# Side-chain changes in a minibinder against a YlxR family protein

A tryptophan on a loop stands out in the binding site of this YlxR family protein from Anthocerotibacteraceae, where arginines and lysines surround a few hydrophobic residues. The starting design, a 68-residue minibinder, meets the site mainly with its second and third helices. All structures and outcomes here are computed, and none has been checked by experiment.

Target sequence: MTQAPHVAENLRICLACRRKSGRDEFWRVVRVWPSHEVQLDQGMGRSAYLCPNASCLKQAQRKDRLAKVLKARVPPEVYAALWTRLQVKGQGTSAQVDRRRTDEISTNL

Starting design: SKIFEAIEKIVEKLSEEELEYILMNLDDVVFYIASKYLDIDDDDFQDYVEEIFDFLEDKVEKLLKKLQ

Here is the predicted structure of the unmutated complex.
Amino acid sequence: MTQAPHVAENLRICLACRRKSGRDEFWRVVRVWPSHEVQLDQGMGRSAYLCPNASCLKQAQRKDRLAKVLKARVPPEVYAALWTRLQVKGQGTSAQVDRRRTDEISTNL
Amino acid sequence: SKIFEAIEKIVEKLSEEELEYILMNLDDVVFYIASKYLDIDDDDFQDYVEEIFDFLEDKVEKLLKKLQ
């Protein structure tokens, strides 16, 4: 009976589109305890999760969903960093080509 | 509501250090509770998770304040 809690503990939900998946498939935004500062990826505290794509990021930013879920102001730098991740992830040859459909999700492997 | 009653009973027995641990690891604790007691396939799952976040955090913070 050692595996069930592991699977359950790793599930997270995108705050924008409500997709449920493993924690590693999302960006994590953390309101750190006890300072309540908001930062990406690392830290202990209250967290929210977001699919790493432009649609979900736009929705979350437009509706201020991160601030609502975290009960804290989200610095504009957090949103700027996430937008930069999308540009770095999408730059390069495969992202531009795959906008038709598959992208590189697939790795080309 | 039974989840909230269970949370209350459990956290009221915890030490200051255990209460702080919950706040430091709040997303892990909440998702563990949610996965154990809620239907993951329920379309309202995220709404319930958010309610558990709010309830657990508020209750633990109030208890910590009493211990200061």
């Amino acid at each position: 009976m050692t595996q069930a809690p592991h699977v359950a503990e790793n599930l997270r939900i995108c705050l924008a589109c409500r997709r449920k998946s493993g924690r590693d498939e999302f960006w994590r935004v953390v309101r750190v305890w006890p300072s309540h500062e908001v930062q990406l990826d690392q830290g202990m505290g209250r967290s929210a999760y977001l699919c790493p794509n432009a649609s979900c990021l736009k929705q979350a930013q437009r509706k201020d969903r991160l601030a609502k879920v975290l009960k804290a102001r989200v610095p504009p730098e957090v949103y700027a960093a996430l937008w930069t991740r999308l540009q770095v992830k999408g730059q390069g040859t495969s992202a531009q080509v795959d906008r038709r459909r598959t992208d590189e999700i697939s790795t080309n492997l | 509501s039974k989840i909230f009653e269970a949370i209350e009973k459990i956290v009221e027995k915890l030490s200051e250090e255990e209460l702080e641990y919950i706040l430091m690891n709040l997303d892990d604790v909440v998702f563990y509770i949610a996965s154990k007691y809620l239907d993951i396939d329920d379309d309202d799952f995220q709404d319930y998770v958010e309610e558990i976040f709010d309830f657990l955090e508020d209750k633990v913070e109030k208890l910590l304040k009493k211990l200061q």

Each candidate is made from the working design, the best so far, and compared with it. Every change is in the binder.

## 1. S35A/I40P/E57Q

Binder S35, in helix 2, grazes target A8, and loop residue I40 rests on target L11. In helix 3, E57 forms salt bridges with target R31 and R46. Against the working design, the S35A/I40P/E57Q variant loses on predicted affinity.

A35 packs against A8, P40 trades the L11 contact for a backbone hydrogen bond to target K20, and Q57 holds the arginines through neutral hydrogen bonds. The lost charge pairing is a plausible cost, but the three changes cannot be separated.

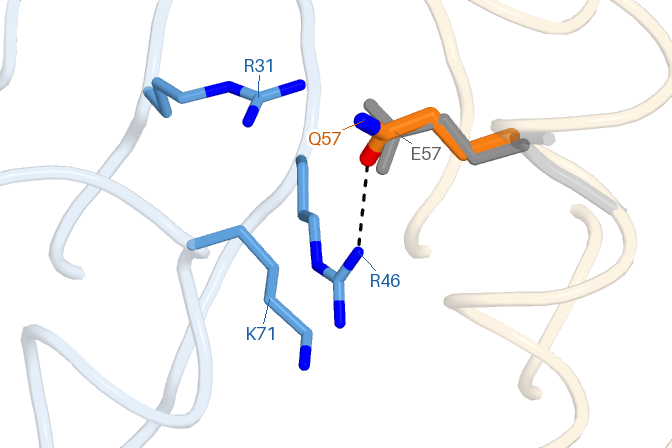
E57Q near target R31, R46 and K71, with the old side chain in gray, the new one in orange and target residues in blue. In every panel, a dashed line is a polar contact in that particular model; the text counts only contacts that most of the models share.

## 2. L26N

Binder L26, in helix 2, lies against target R46 and shares a main-chain hydrogen bond with target G45. The change to asparagine is predicted to loosen the binder's grip.

N26 still touches R46, but the bond to G45 is gone. Asparagine is poorly suited to helices and may disturb the local backbone enough to break it.

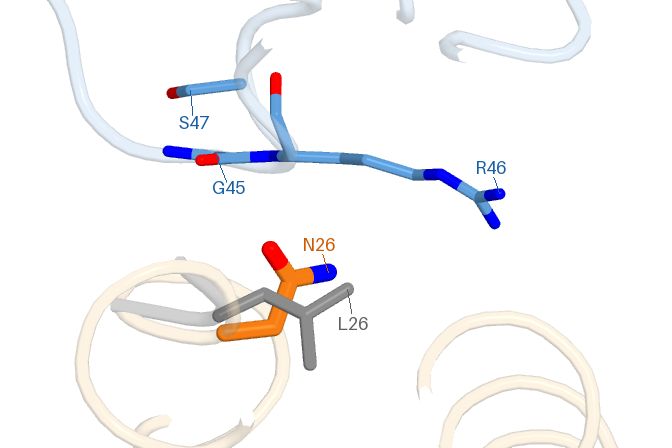
L26N beside target G45, R46 and S47.

## 3. F31N

The ring of binder F31, in helix 2, sits against R12 and I13 on a target strand. Relative to the working design, F31N gives a poorer predicted binder.

N31 reaches R12 but not I13, probably because a small amide cannot cover the same hydrophobic surface. Binder D27 also shifts its salt bridge from target R28 to R12, loses a hydrogen bond to target S47 and settles against target Y49.

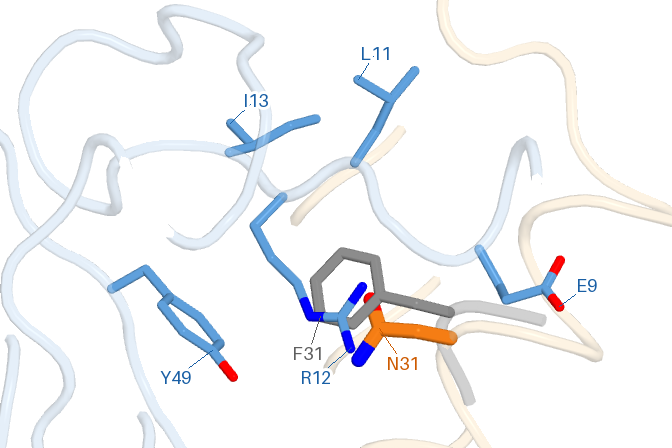
F31N with target E9, L11, R12, I13 and Y49.

## 4. F53Y

Binder F53, in helix 3, packs against target R46. With F53Y in place, the binder is expected to roughly match the working design, which keeps F53.

Y53 preserves the packing and adds a hydrogen bond to the backbone of target S47, which may only repay the cost of taking its hydroxyl out of water. Binder D27 rearranges as in candidate 3, suggesting that this shift alone does not explain the earlier loss.

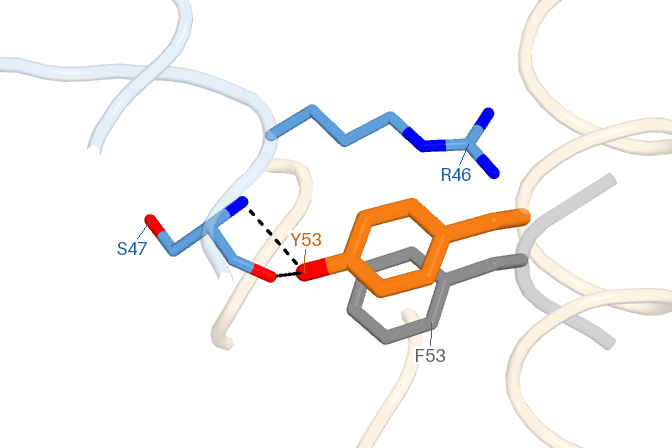
F53Y beside target R46 and S47.

## 5. L26Q

Glutamine replaces binder L26, which contacts target G45 and R46. Should this change be made, predicted recognition of the target continues essentially unaltered, so L26 stays.

Q26 keeps the main-chain bond to G45 and lies against both residues. Glutamine is more at home in a helix than asparagine, so backbone geometry appears to matter more here than hydrophobicity.

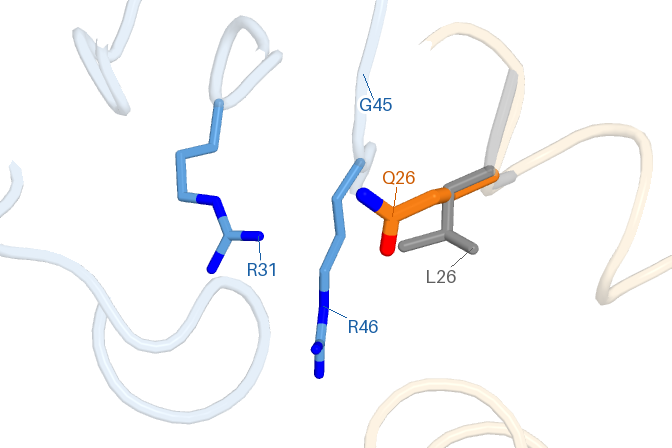
L26Q near target R31, G45 and R46, with the old binder laid onto the new pose.

## 6. D47G

Binder D47, in helix 3, forms a salt bridge with target R18. The D47G variant about ties with the working design on predicted affinity and is not adopted.

G47 makes no lasting contact with the target. The lost bridge evidently contributes little, perhaps because water competes well for these charges.

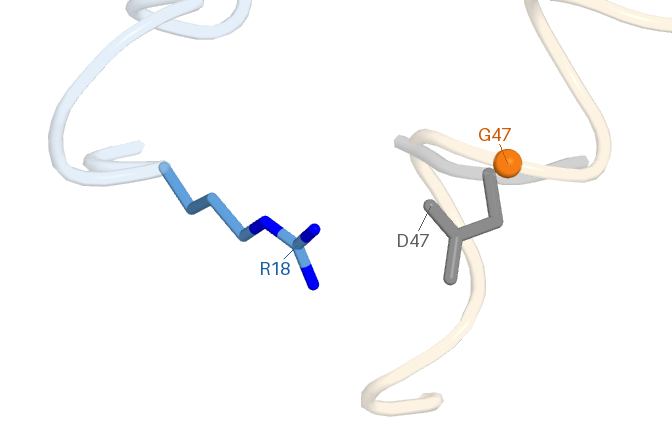
D47G and target R18.

## 7. E57L

Binder E57, paired with target R31 and R46, is replaced by leucine. The modelled grip on the target is sharply loosened.

No reliable bound arrangement emerges, so new contacts cannot be described. Leucine offers the arginines neither charge nor hydrogen bonds, which is the likely cause. The milder loss in candidate 1, where glutamine still bonds to them, fits this reading.

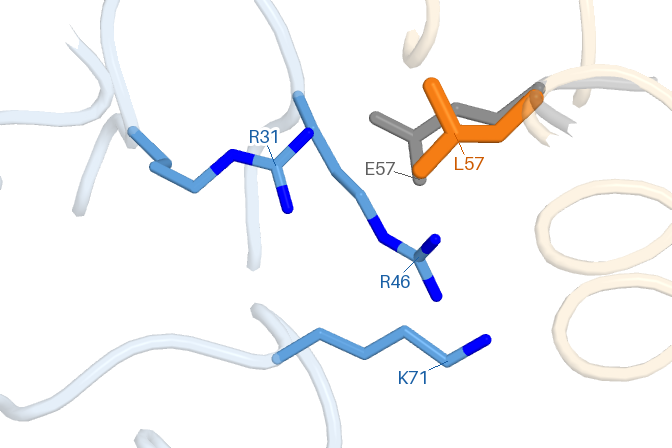
E57L near target R31, R46 and K71, with the variant laid onto the earlier design's pose.

## 8. E20A/D54Q/E61P

Binder E20, in helix 2, rests on target W33, the loop tryptophan. In helix 3, D54 forms salt bridges with target R46 and K71, and E61 brushes target H36. E20A/D54Q/E61P makes a far poorer predicted binder than the working design.

A20 loses contact, Q54 only skims R46, and P61 grazes W33. The binder shifts: its M24 lets go of target W33 and G45, while its I40 and D41 engage target I13 and K20, respectively. Lost packing, lost charge and a proline within a helix could each contribute.

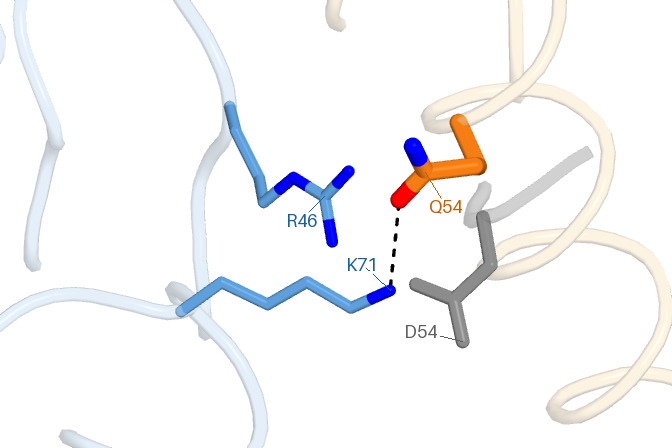
D54Q beside target R46 and K71.

## 9. Q46L

Binder Q46, in helix 3, lies against target I13. With Q46L in place, the binder is predicted to outbind the working design, and the change is carried forward.

L46 contacts target L15 and R18 as well as I13, although binder F45 gives up its contact with I13. Leucine probably suits the nonpolar surface of I13, L15 and the arginine's carbon chain better than an amide does.

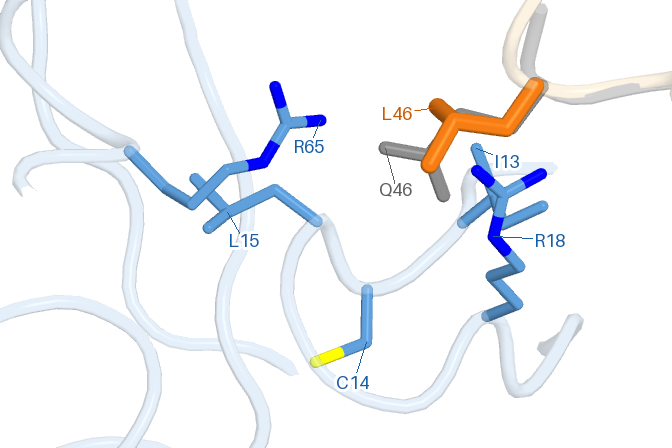
Q46L among target I13, C14, L15, R18 and R65.

## 10. F31L/Y32A/E61G

In the working design, binder F31 contacts target R12, I13 and Y49. Its neighbor Y32 has no persistent target contact, and E61 lightly touches target H36. With F31L/Y32A/E61G, predicted recognition deteriorates severely.

The variant yields no dependable pose. Losing the ring at position 31 may matter, as in candidate 3, but removing Y32 or placing glycine in helix 3 could also weaken the binder's fold.

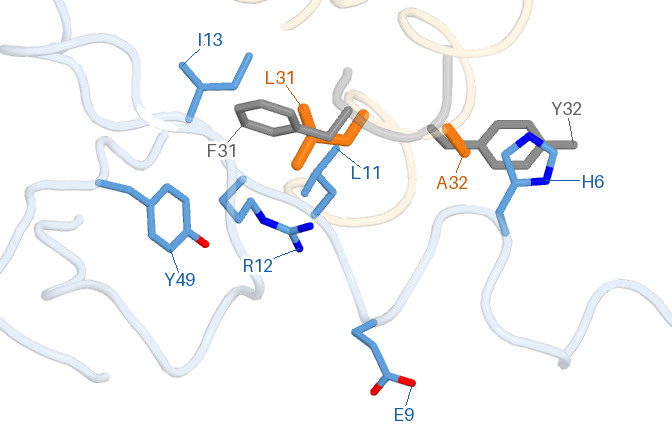
F31L and Y32A near target H6, E9, L11, R12, I13 and Y49.

## 11. E50Y

Binder E50, in helix 3, forms a salt bridge with R65 on a target helix. The E50Y variant roughly ties on predicted affinity, leaving the working design unchanged.

Y50 gives up the bridge, packs against target V69 and hydrogen-bonds to the backbone of target S47. Binder D27 gains bonds to target R12, R23 and G45 but loses one to S47, and binder F31 and I40 lose contacts with target I13 and K20, respectively. Gains and losses appear to cancel.

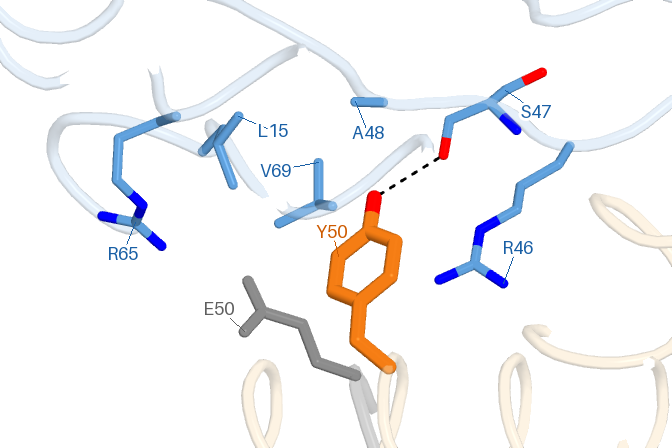
E50Y with target L15, R46, S47, A48, R65 and V69.

## 12. L46V/D47Y/D54Q

Binder L46 covers target I13, L15 and R18, while D47 pairs with target R18 and D54 with target R46 and K71. Altering all three by L46V/D47Y/D54Q greatly loosens the predicted grip.

V46 reaches only I13, Y47 finds no stable partner, and Q54 just brushes K71. Binder D27, D43 and E50 also lose polar contacts, despite some new packing by binder F31 and V49. Since D47G was tolerated, the shorter side chain at 46 and the neutralized D54 are the likelier causes, though tyrosine may carry its own cost.

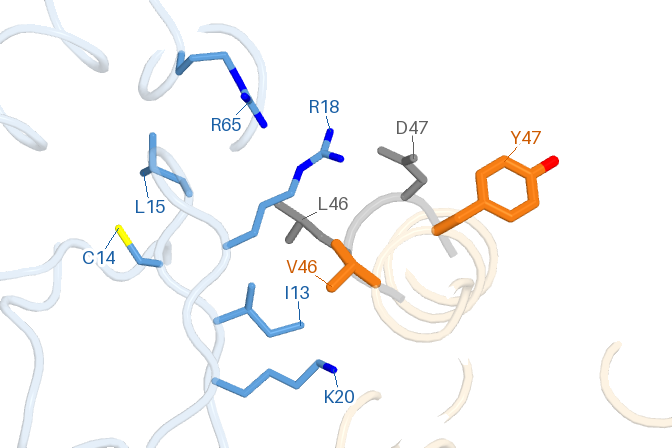
L46V and D47Y near target I13, C14, L15, R18, K20 and R65.

## 13. E16A/S35K/E50Y

Binder E16, in helix 2, has no regular contact with the target, S35 grazes target A8, and E50 pairs with target R65. E16A/S35K/E50Y makes a better predicted binder than the working design, and all three changes are kept.

A16 stays clear of the target, K35 hydrogen-bonds to the backbone of A8, and Y50 again engages target S47 and V69. Binder D27 gains a main-chain bond with target G45 and takes over from binder L26 in packing against target R46. E50Y alone was neutral, so the gain probably involves lysine's longer reach, alanine's preference for helices or the changes acting together.

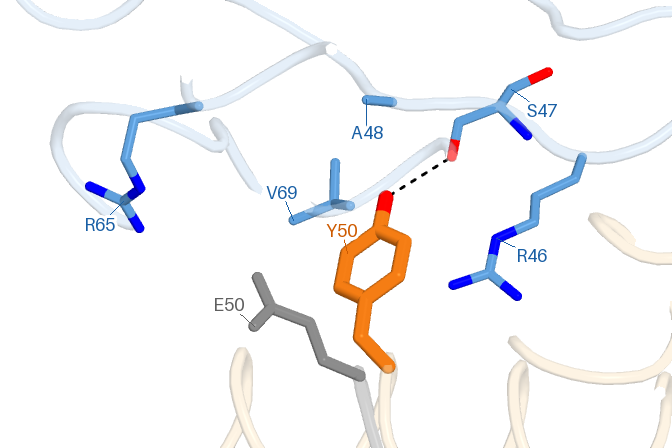
E50Y with target R46, S47, A48, R65 and V69.

## 14. F31K

Binder F31, seated on target R12 and I13, becomes lysine. With F31K in place, the binder is predicted to underperform the working design by a wide margin.

No credible bound pose is found. Lysine removes the ring and brings positive charge near R12, which may explain why the penalty exceeds that of neutral asparagine.

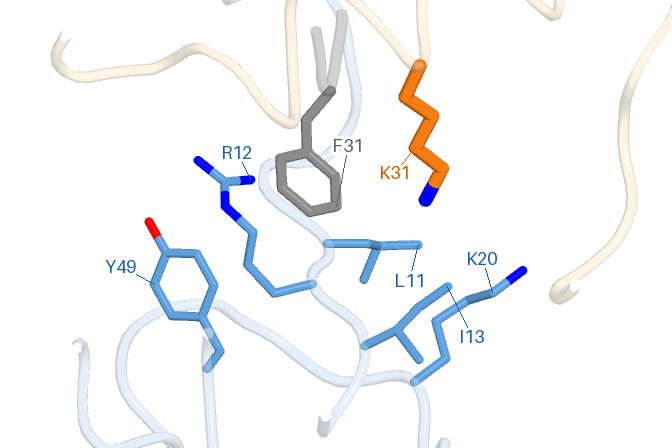
F31K near target L11, R12, I13, K20 and Y49.

## 15. F31Y/K35R/L46H

Binder F31 contacts target R12 and I13, K35 bonds to the backbone of target A8, and L46 covers target I13, L15 and R18. Should F31Y/K35R/L46H be made, recognition is expected to deteriorate.

Each new residue keeps its predecessor's partners. R35 also reaches target L11 and binder L26 returns to target R46, while binder D43 loses a backbone hydrogen bond to target R18. These contacts do not readily explain the loss. More polar side chains against I13 may be a factor, but no change is isolated.

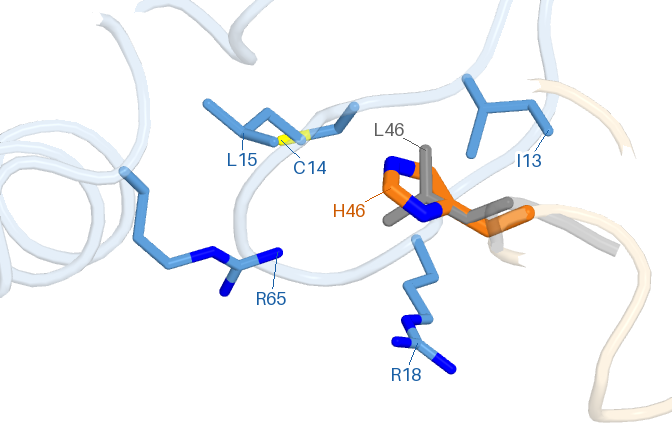
L46H among target I13, C14, L15, R18 and R65.

## 16. L23I

Binder L23, in helix 2, packs against target W33. Against the working design, the L23I variant loses on predicted affinity.

I23 still meets W33, but binder E20, D27 and F45 lose their packing against target W33, R46 and K20, respectively. Isoleucine branches closer to the backbone than leucine and may alter how the helix sits on the target.

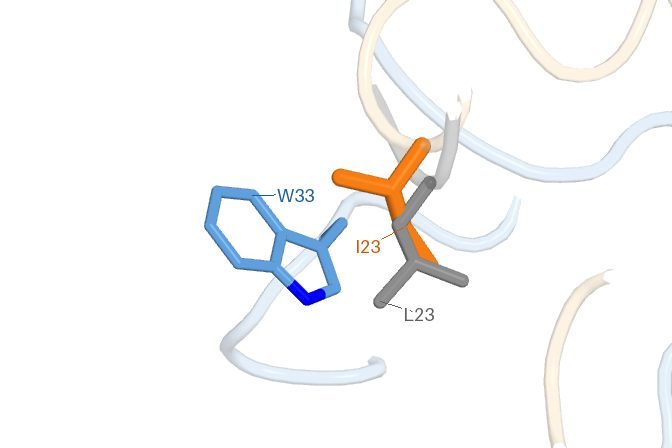
L23I beside target W33.

## The final design

The best design is candidate 13, which differs from the start by E16A/S35K/Q46L/E50Y. It is predicted to bind far better than the starting design, and its interface is modelled with confidence.

Final sequence: SKIFEAIEKIVEKLSAEELEYILMNLDDVVFYIAKKYLDIDDDDFLDYVYEIFDFLEDKVEKLLKKLQ

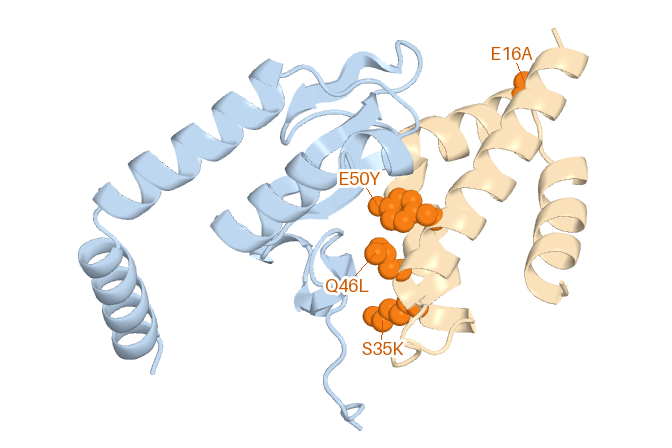
The final complex, with the target in pale blue, the binder in pale orange and the side chains that differ from the start as orange spheres.

## What the target wants from a binder

The predictions favor well-fitted hydrophobic side chains backed by acidic ones. On the binder, they favor phenylalanine at 31 against target R12 and I13, leucine at 46 across target I13, L15 and R18, and leucine at 23 on target W33. Glutamate at 57, facing target R31 and R46, appears to be a key charge. Aspartate at 54 is probably worth keeping, although it was only replaced alongside other changes. Binder M24, D27 and D28 are also well connected to the target but were never varied.

Binder K35 and Y50, which reach the target's backbone, are favored as a set with A16. There is latitude elsewhere on the binder: position 53 accepts phenylalanine or tyrosine, position 26 accepts leucine or glutamine, and the salt bridge from 47 seems dispensable.

The predictions argue against lysine or asparagine at binder position 31, leucine at 57, asparagine at 26 and isoleucine at 23. Proline or glycine at 61 also calls for caution, since each appears only in a combination with much weaker predicted binding.